Mutating a nanobody against a bacterial STAS domain

A methionine at the end of a helix marks this site on the target, a STAS domain-containing protein from bacteria. Around it lie other hydrophobic side chains and several acidic ones. The structures and binding changes described here all come from computation, not from experiment.

Target sequence: MSHIERKDGVVTMKPGVDIVASQCVGLKKEFLEIINSGEKKISIDLSETEMIDSSGIGLLISIRNSLANNGGGEIELIHLSDDLRQLFKVMRLDNHFTIR

Starting nanobody: QVQLQESGGGLVQAGGSLRLSCTASGRTSNIFIMGWFRQAPGKDREFVAAILWSLGNTDNAGSVKGRFTISRDNAKNTVYLQMNSLKPEDTAVYYCAAIESLGRGGYESADYWGQGTQVTVSS

Co-folded model of the target and the binder:
């Protein structure tokens, strides 16, 4: 179940699902609504996300680009599993996001 | 389903080179990562190298870093492993693998595996 918190000028969005092709249309809609509402700082909480596929990576990059086009900052990713953290580091995907 | 077919294995003297190929067929549009593993007799299968299919970013096991290079040709649905400076300890059956989603288990939880190709490095 997705969850959105707003605190200190940051919107934290928790997808609550794997970021895979079957989920990407819904997730994109939720993120675009956040961006279109004028939010400039987004944190994505991956604590309930275990799996990612090529569509999921494409979605994250698309959201980053949309936020930048709307005057926002970098996307922050938090609470990655060890497997996802390793993927982002060794595959140099952490150059596109702030990984905490 | 995805089918993976390896080729390019064989016998080579230590210090030599080989290039392995792996061609994917079937429903390949969802491939996220392709990679190579190897298994020597009596040992566990071990990770060798992986490549993000669309982005081209790579990862190599420490034991082959600097000697092996993974690459791909998306138009041919083919991944390659260029193996240089081969050593007798590189002797193994090499398996191609394809991953549609990555998470628990990392590369070892690949969705599809080839039949393998034998690489033998003589001293």

Residues are numbered sequentially along each chain, not by an antibody scheme. That methionine is target M91. At the start, binder L52 and N57 in CDR2 lie against it, while binder F32 in CDR1 rests on target I52, D53, S54, I57 and L87. In CDR3, binder L102 and G105 hydrogen-bond to target I52 and D83 respectively, and binder R104 forms a salt bridge with target E50. Each trial mutates the best design so far, initially this one.

1. The A50P variant receives a strongly detrimental predicted verdict. Binder A50, in CDR2, only grazes target M91, and with proline the complex cannot be modelled reliably. Proline lacks an amide hydrogen and restricts the backbone, so it may distort the strand leading into the loop. Alanine stays.

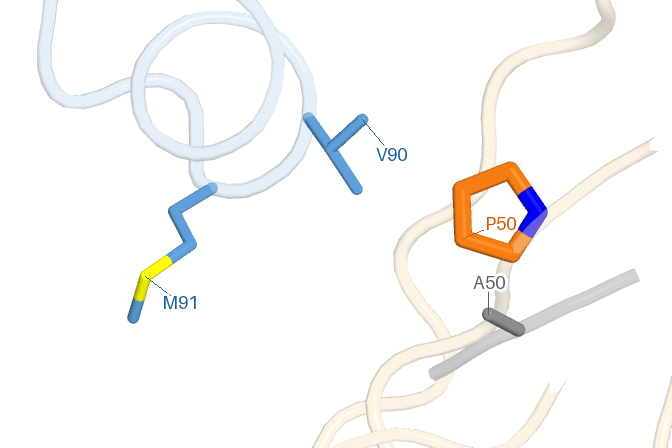
A50P near target V90 and M91, with the old side chain gray, the new one orange and target residues blue. Dashes in these pictures mark polar contacts in a single prediction; the description keeps to bonds found in a majority of the models.

2. The pair T58W and G103K is likely a major setback. In CDR2, tryptophan loses threonine's light touch on target V90 and M91. In CDR3, lysine settles against target M51, where glycine only brushed target E50, M51 and D83. That firmer contact does not save the pair, and neither mutation is kept.

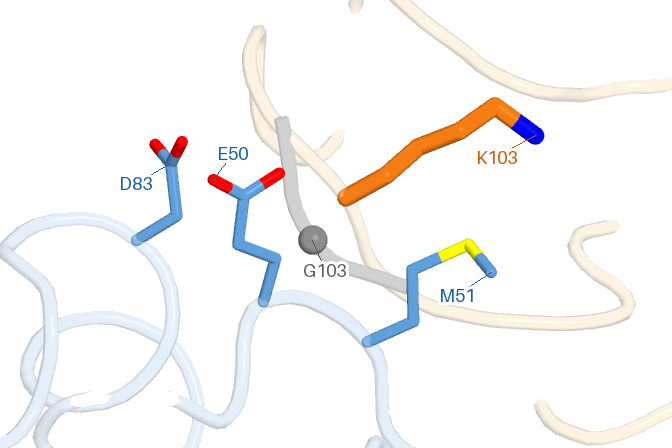
G103K with target E50, M51 and D83.

3. For L55I with Y107M, predicted binding worsens sharply. Binder L55 in CDR2 skims target I57 and L93, and binder Y107 in CDR3 skims target V90 and M91. The variant has no dependable placement. Both replacements are hydrophobic, so shape may be the problem, but these faint contacts explain little. Both are dropped.

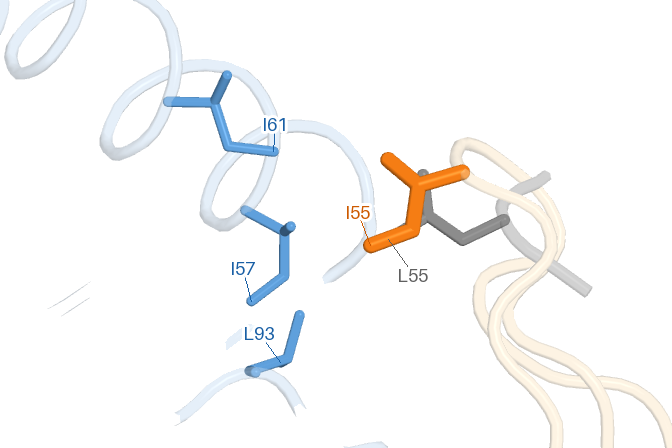
L55I with target I57, I61 and L93.

4. Here is what I31P and E100D do together: they greatly lower predicted affinity. In CDR1, proline gives up isoleucine's slight contact with target S54. In CDR3, the shorter aspartate still grazes target D53 but no longer reaches target S54. Such small losses hardly account for the result, and both are discarded.

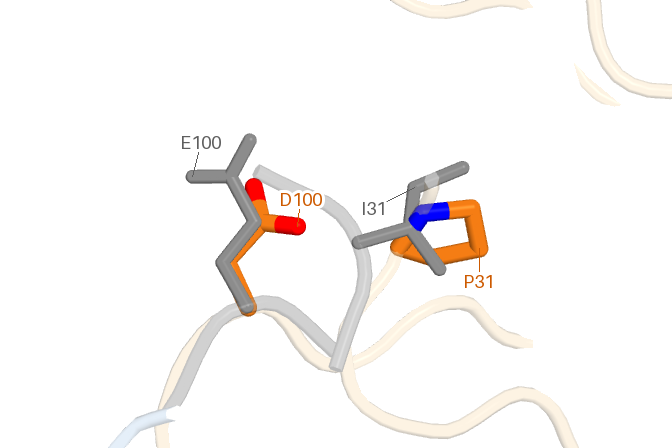
E100D and I31P, with no target residue close enough to draw.

5. The S101N and L102S variant is predicted to perform far worse than the best design so far. Binder S101 sits against target D53, while binder L102 pairs its backbone with target I52 and leans on target L87. No credible complex emerges. Serine probably cannot replace leucine's hydrophobic surface, though asparagine may also crowd its site. Neither is kept.

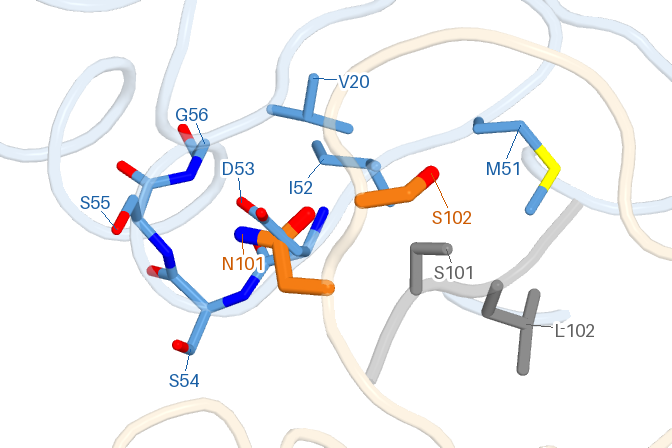
L102S and S101N overlaid on the earlier pose, near target M51, I52, D53 and S54.

6. Following T58F and Y107I, the modelled complex is much less stable, and its arrangement is uncertain. Both original binder residues lightly touch target V90 and M91. Offering that hydrophobic patch greasier side chains is apparently not enough, and the pair is dropped.

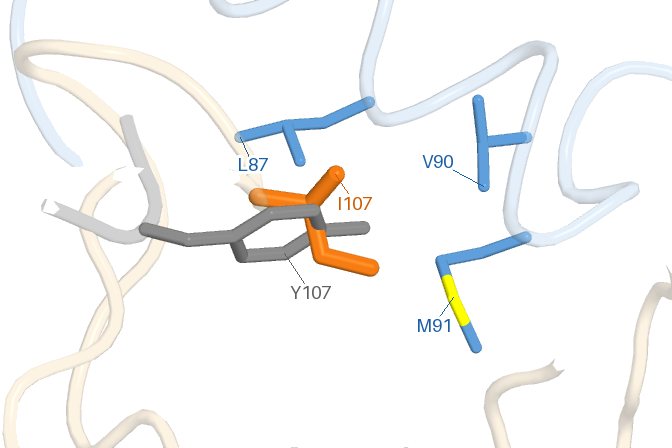
Y107I with target L87, V90 and M91.

7. For F32Y with D59L, the computed verdict is heavily detrimental. Binder F32 nestles between the target's I52 loop and L87, and binder D59 in CDR2 lies against target V90. The variant finds no clear binding position. A hydroxyl may fit poorly in the ring's niche, but the leucine could equally be responsible. Both are rejected.

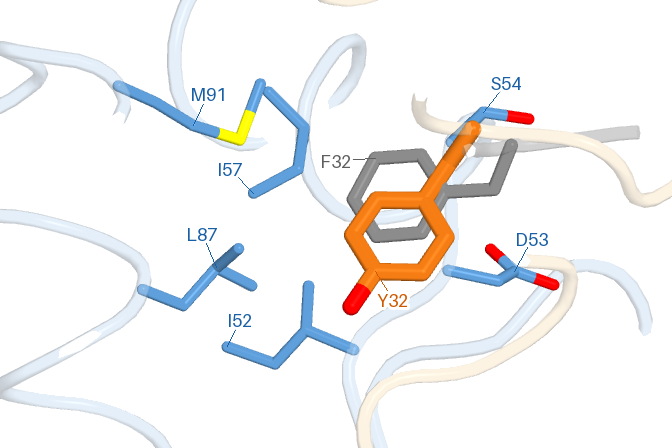
F32Y with target I52, D53, S54, I57, L87 and M91.

8. E100D alone is likely a severe setback. Binder E100 only brushes target D53 and S54, yet shortening it leaves no trustworthy complex. The charge is unchanged, so glutamate's reach may matter, perhaps in shaping CDR3. This mutation could suffice to explain trial 4, and glutamate stays.

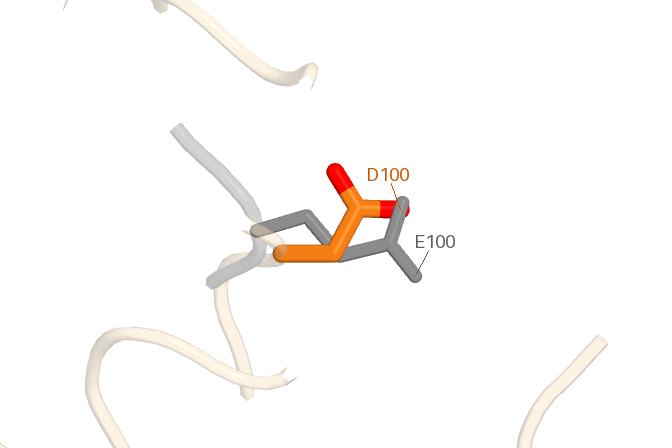
E100D overlaid on the earlier pose, with no target residue close enough to draw.

9. With I99F, predicted binding improves. Neither side chain at this CDR3 position makes lasting contact with the target. However, binder R104 now presses against target E50 and adds a backbone hydrogen bond to it. The ring may act indirectly by supporting the loop. This variant becomes the best design so far.

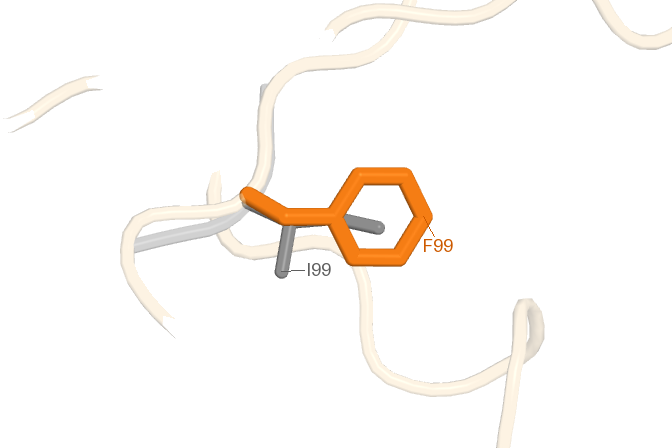
I99F, with no target residue close enough to draw.

10. Together, L102I and Y107H lower predicted affinity steeply. Binder L102 had held target I52 and L87, and binder Y107 had grazed target V90 and M91, but the variant cannot be placed with confidence. Isoleucine's branch near the backbone could hinder the fit, though histidine's share is unknown. Neither is retained.

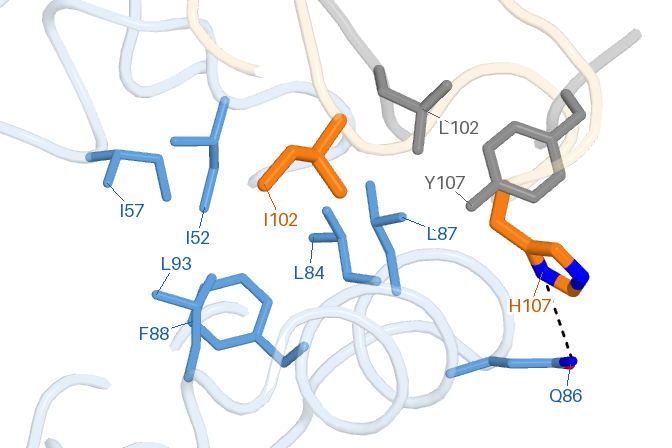
L102I and Y107H near target I52, Q86 and L87.

11. The D59F and G106S variant is expected to bind far worse than the best design so far. Binder D59 now rests on target V90 and M91, and binder G106 in CDR3 just reaches target D83. The mutated complex is too uncertain to read. As in trial 7, a hydrophobic replacement for D59 is part of a losing pair, which is dropped.

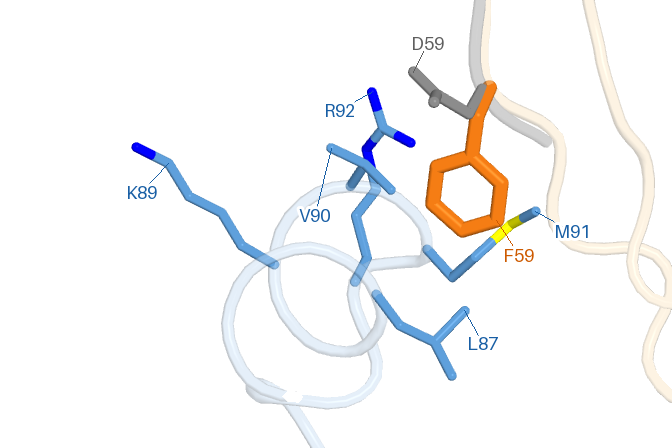
D59F overlaid on the earlier pose, near target V90, M91 and R92.

12. After N30S and L102Y, the modelled complex is more stable. Binder position 30, in CDR1, has no steady target contact either way. Tyrosine keeps the backbone bond to target I52 and the contact with target L87, and also reaches target D83, although binder G105 loses its hydrogen bond there. The broader ring plausibly helps, but serine may contribute. Both are carried forward.

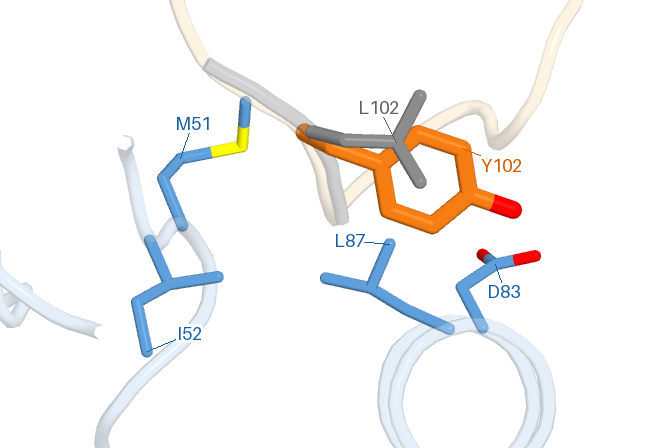
L102Y with target M51, I52, D83 and L87.

13. The predicted verdict on F32H with G103H is strongly detrimental. Binder F32 had filled its niche by target I57 and L87, and binder G103 had skirted target E50, M51, D83 and L84. No convincing complex remains. Histidine may be too polar for the first site or too bulky for the second. Both are discarded.

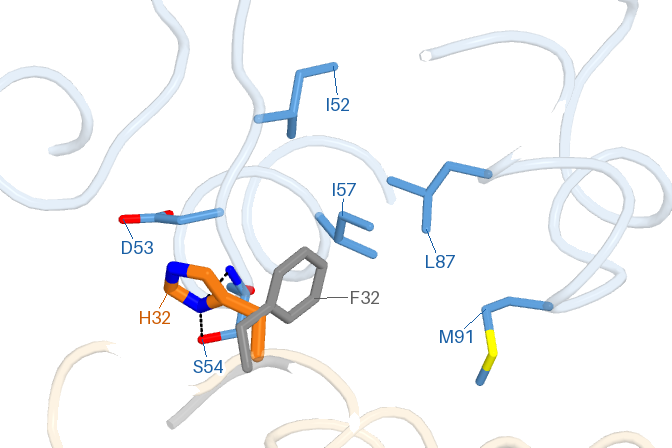
F32H with target I52, D53, S54, I57, L87 and M91.

14. L52K with N57D is likely a large setback. Binder L52 lies against target M91, and binder N57 now hydrogen-bonds to the backbone of target V90. The variant has no reliable pose. Lysine brings charge to a hydrophobic patch, and aspartate cannot donate a hydrogen bond as asparagine can, so either could hurt. Neither is kept.

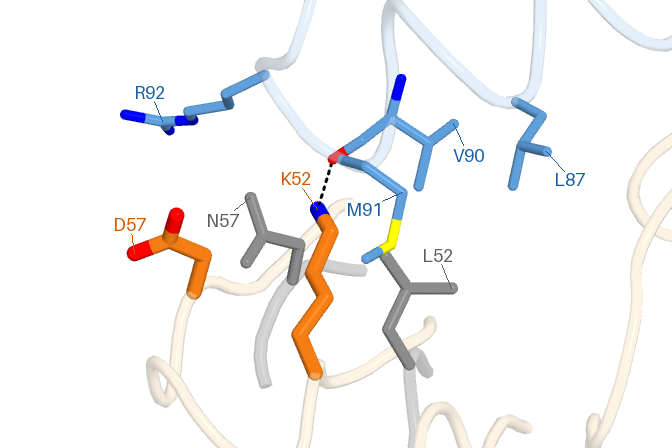
L52K and N57D with target L87, V90, M91 and R92.

15. With G103F and R104K, predicted binding deteriorates badly. Binder R104 had gripped target E50 through a salt bridge, a backbone bond and close packing, and the variant's placement is unresolved. Lysine keeps the charge but lacks arginine's broad bonding group, while phenylalanine may crowd the turn that glycine allows. Both are dropped.

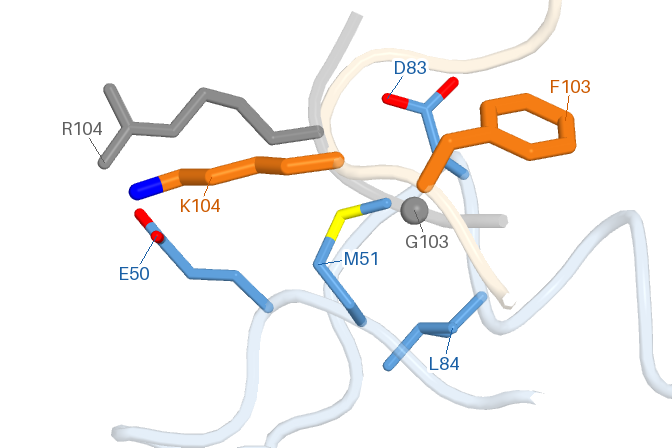
R104K and G103F overlaid on the earlier pose, near target E50, M51, D83 and L84.

16. F32R alone greatly reduces predicted affinity. The ring's contacts with target I52, D53, S54, I57 and L87 give way to an uncertain complex. Although target D53 offers an opposite charge, the niche seems to prefer a nonpolar ring, which also fits the tyrosine and histidine results. Phenylalanine stays.

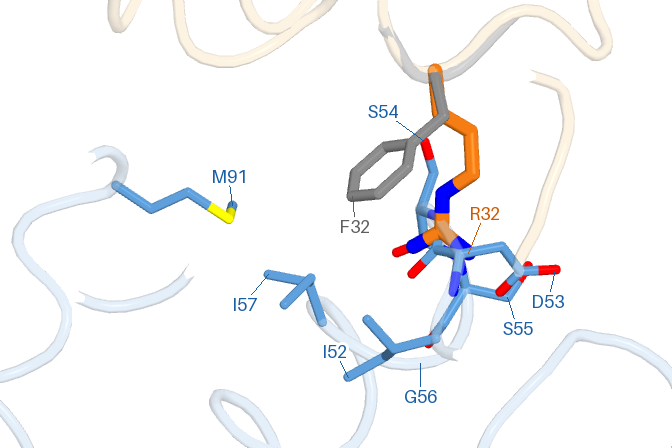
F32R overlaid on the earlier pose, near target I52, D53, S54, I57 and M91.

17. The Y102V variant is predicted to fall far below the best design so far. Valine keeps the backbone bond to target I52 and the contact with target L87 but loses target D83, to which binder G105 bonds again. That restored bond does not compensate, suggesting that tyrosine's larger surface matters more. Tyrosine stays.

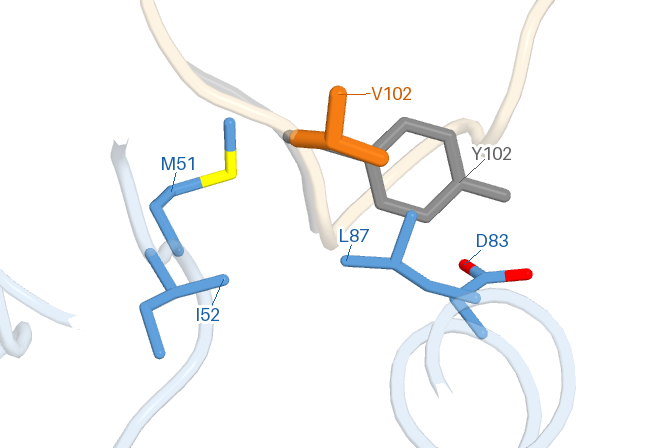
Y102V with target M51, I52, D83 and L87.

18. Following L52I and G106Y, the modelled complex gains stability. Binder I52 covers target V90 as well as M91, and binder Y106 grazes target V90, whereas glycine grazed target D83. Binder F32 gains target M91, and binder G105 regains its bond to target D83. Binder R104 adds contact with target M51 but loses its backbone bond to target E50. Fuller hydrophobic coverage may explain the gain, though neither mutation is tested alone. Both are kept.

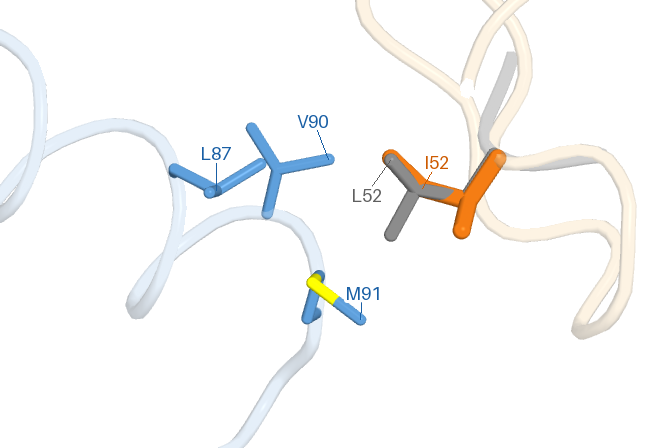
L52I with target L87, V90 and M91.

19. For I33V with S101G, the computed verdict is very unfavorable. In CDR1, valine loses isoleucine's faint contact with target L87. In CDR3, serine had sat snugly against target M51 and D53, whereas glycine only brushes them and target I52. Trimming both side chains probably loosens the fit, and neither is kept.

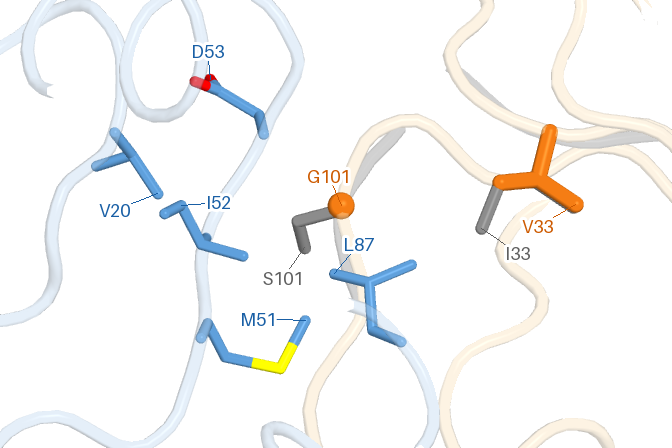
S101G and I33V near target M51, I52, D53 and L87.

The best design overall comes from trial 18 and carries N30S, L52I, I99F, L102Y and G106Y. It is predicted to bind far better than the start, with a confidently modelled interface.

Final sequence: QVQLQESGGGLVQAGGSLRLSCTASGRTSSIFIMGWFRQAPGKDREFVAAIIWSLGNTDNAGSVKGRFTISRDNAKNTVYLQMNSLKPEDTAVYYCAAFESYGRGYYESADYWGQGTQVTVSS

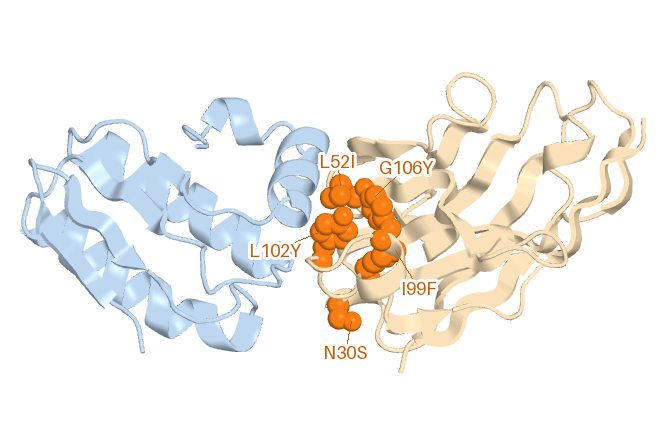
The whole final complex, with the target pale blue, the binder pale orange and the side chains that differ from the start as orange spheres.

The predictions favor a binder that covers the target's hydrophobic patch with well-fitted nonpolar groups: phenylalanine at binder 32 against target I57, L87 and M91, and isoleucine at binder 52 against target V90 and M91. Beside them, binder N57 hydrogen-bonds to the backbone of target V90, and binder D59 to target Q86.

In CDR3, they favor tyrosine at 102, spanning target D83 and L87 while its backbone pairs with target I52. Binder S101 fits against target M51 and D53, binder R104 supplies the salt bridge to target E50, and binder G105 bonds to target D83. Binder F99 and E100 appear to matter despite little or no direct contact.

The clearest things to avoid are proline at binder 50, arginine at 32, aspartate at 100 and valine at 102. Bulky residues at binder 58 or 103, hydrophobic ones at 59 and replacements for Y107 also fare poorly in the predictions, but they are tested only in pairs, so those warnings are less certain.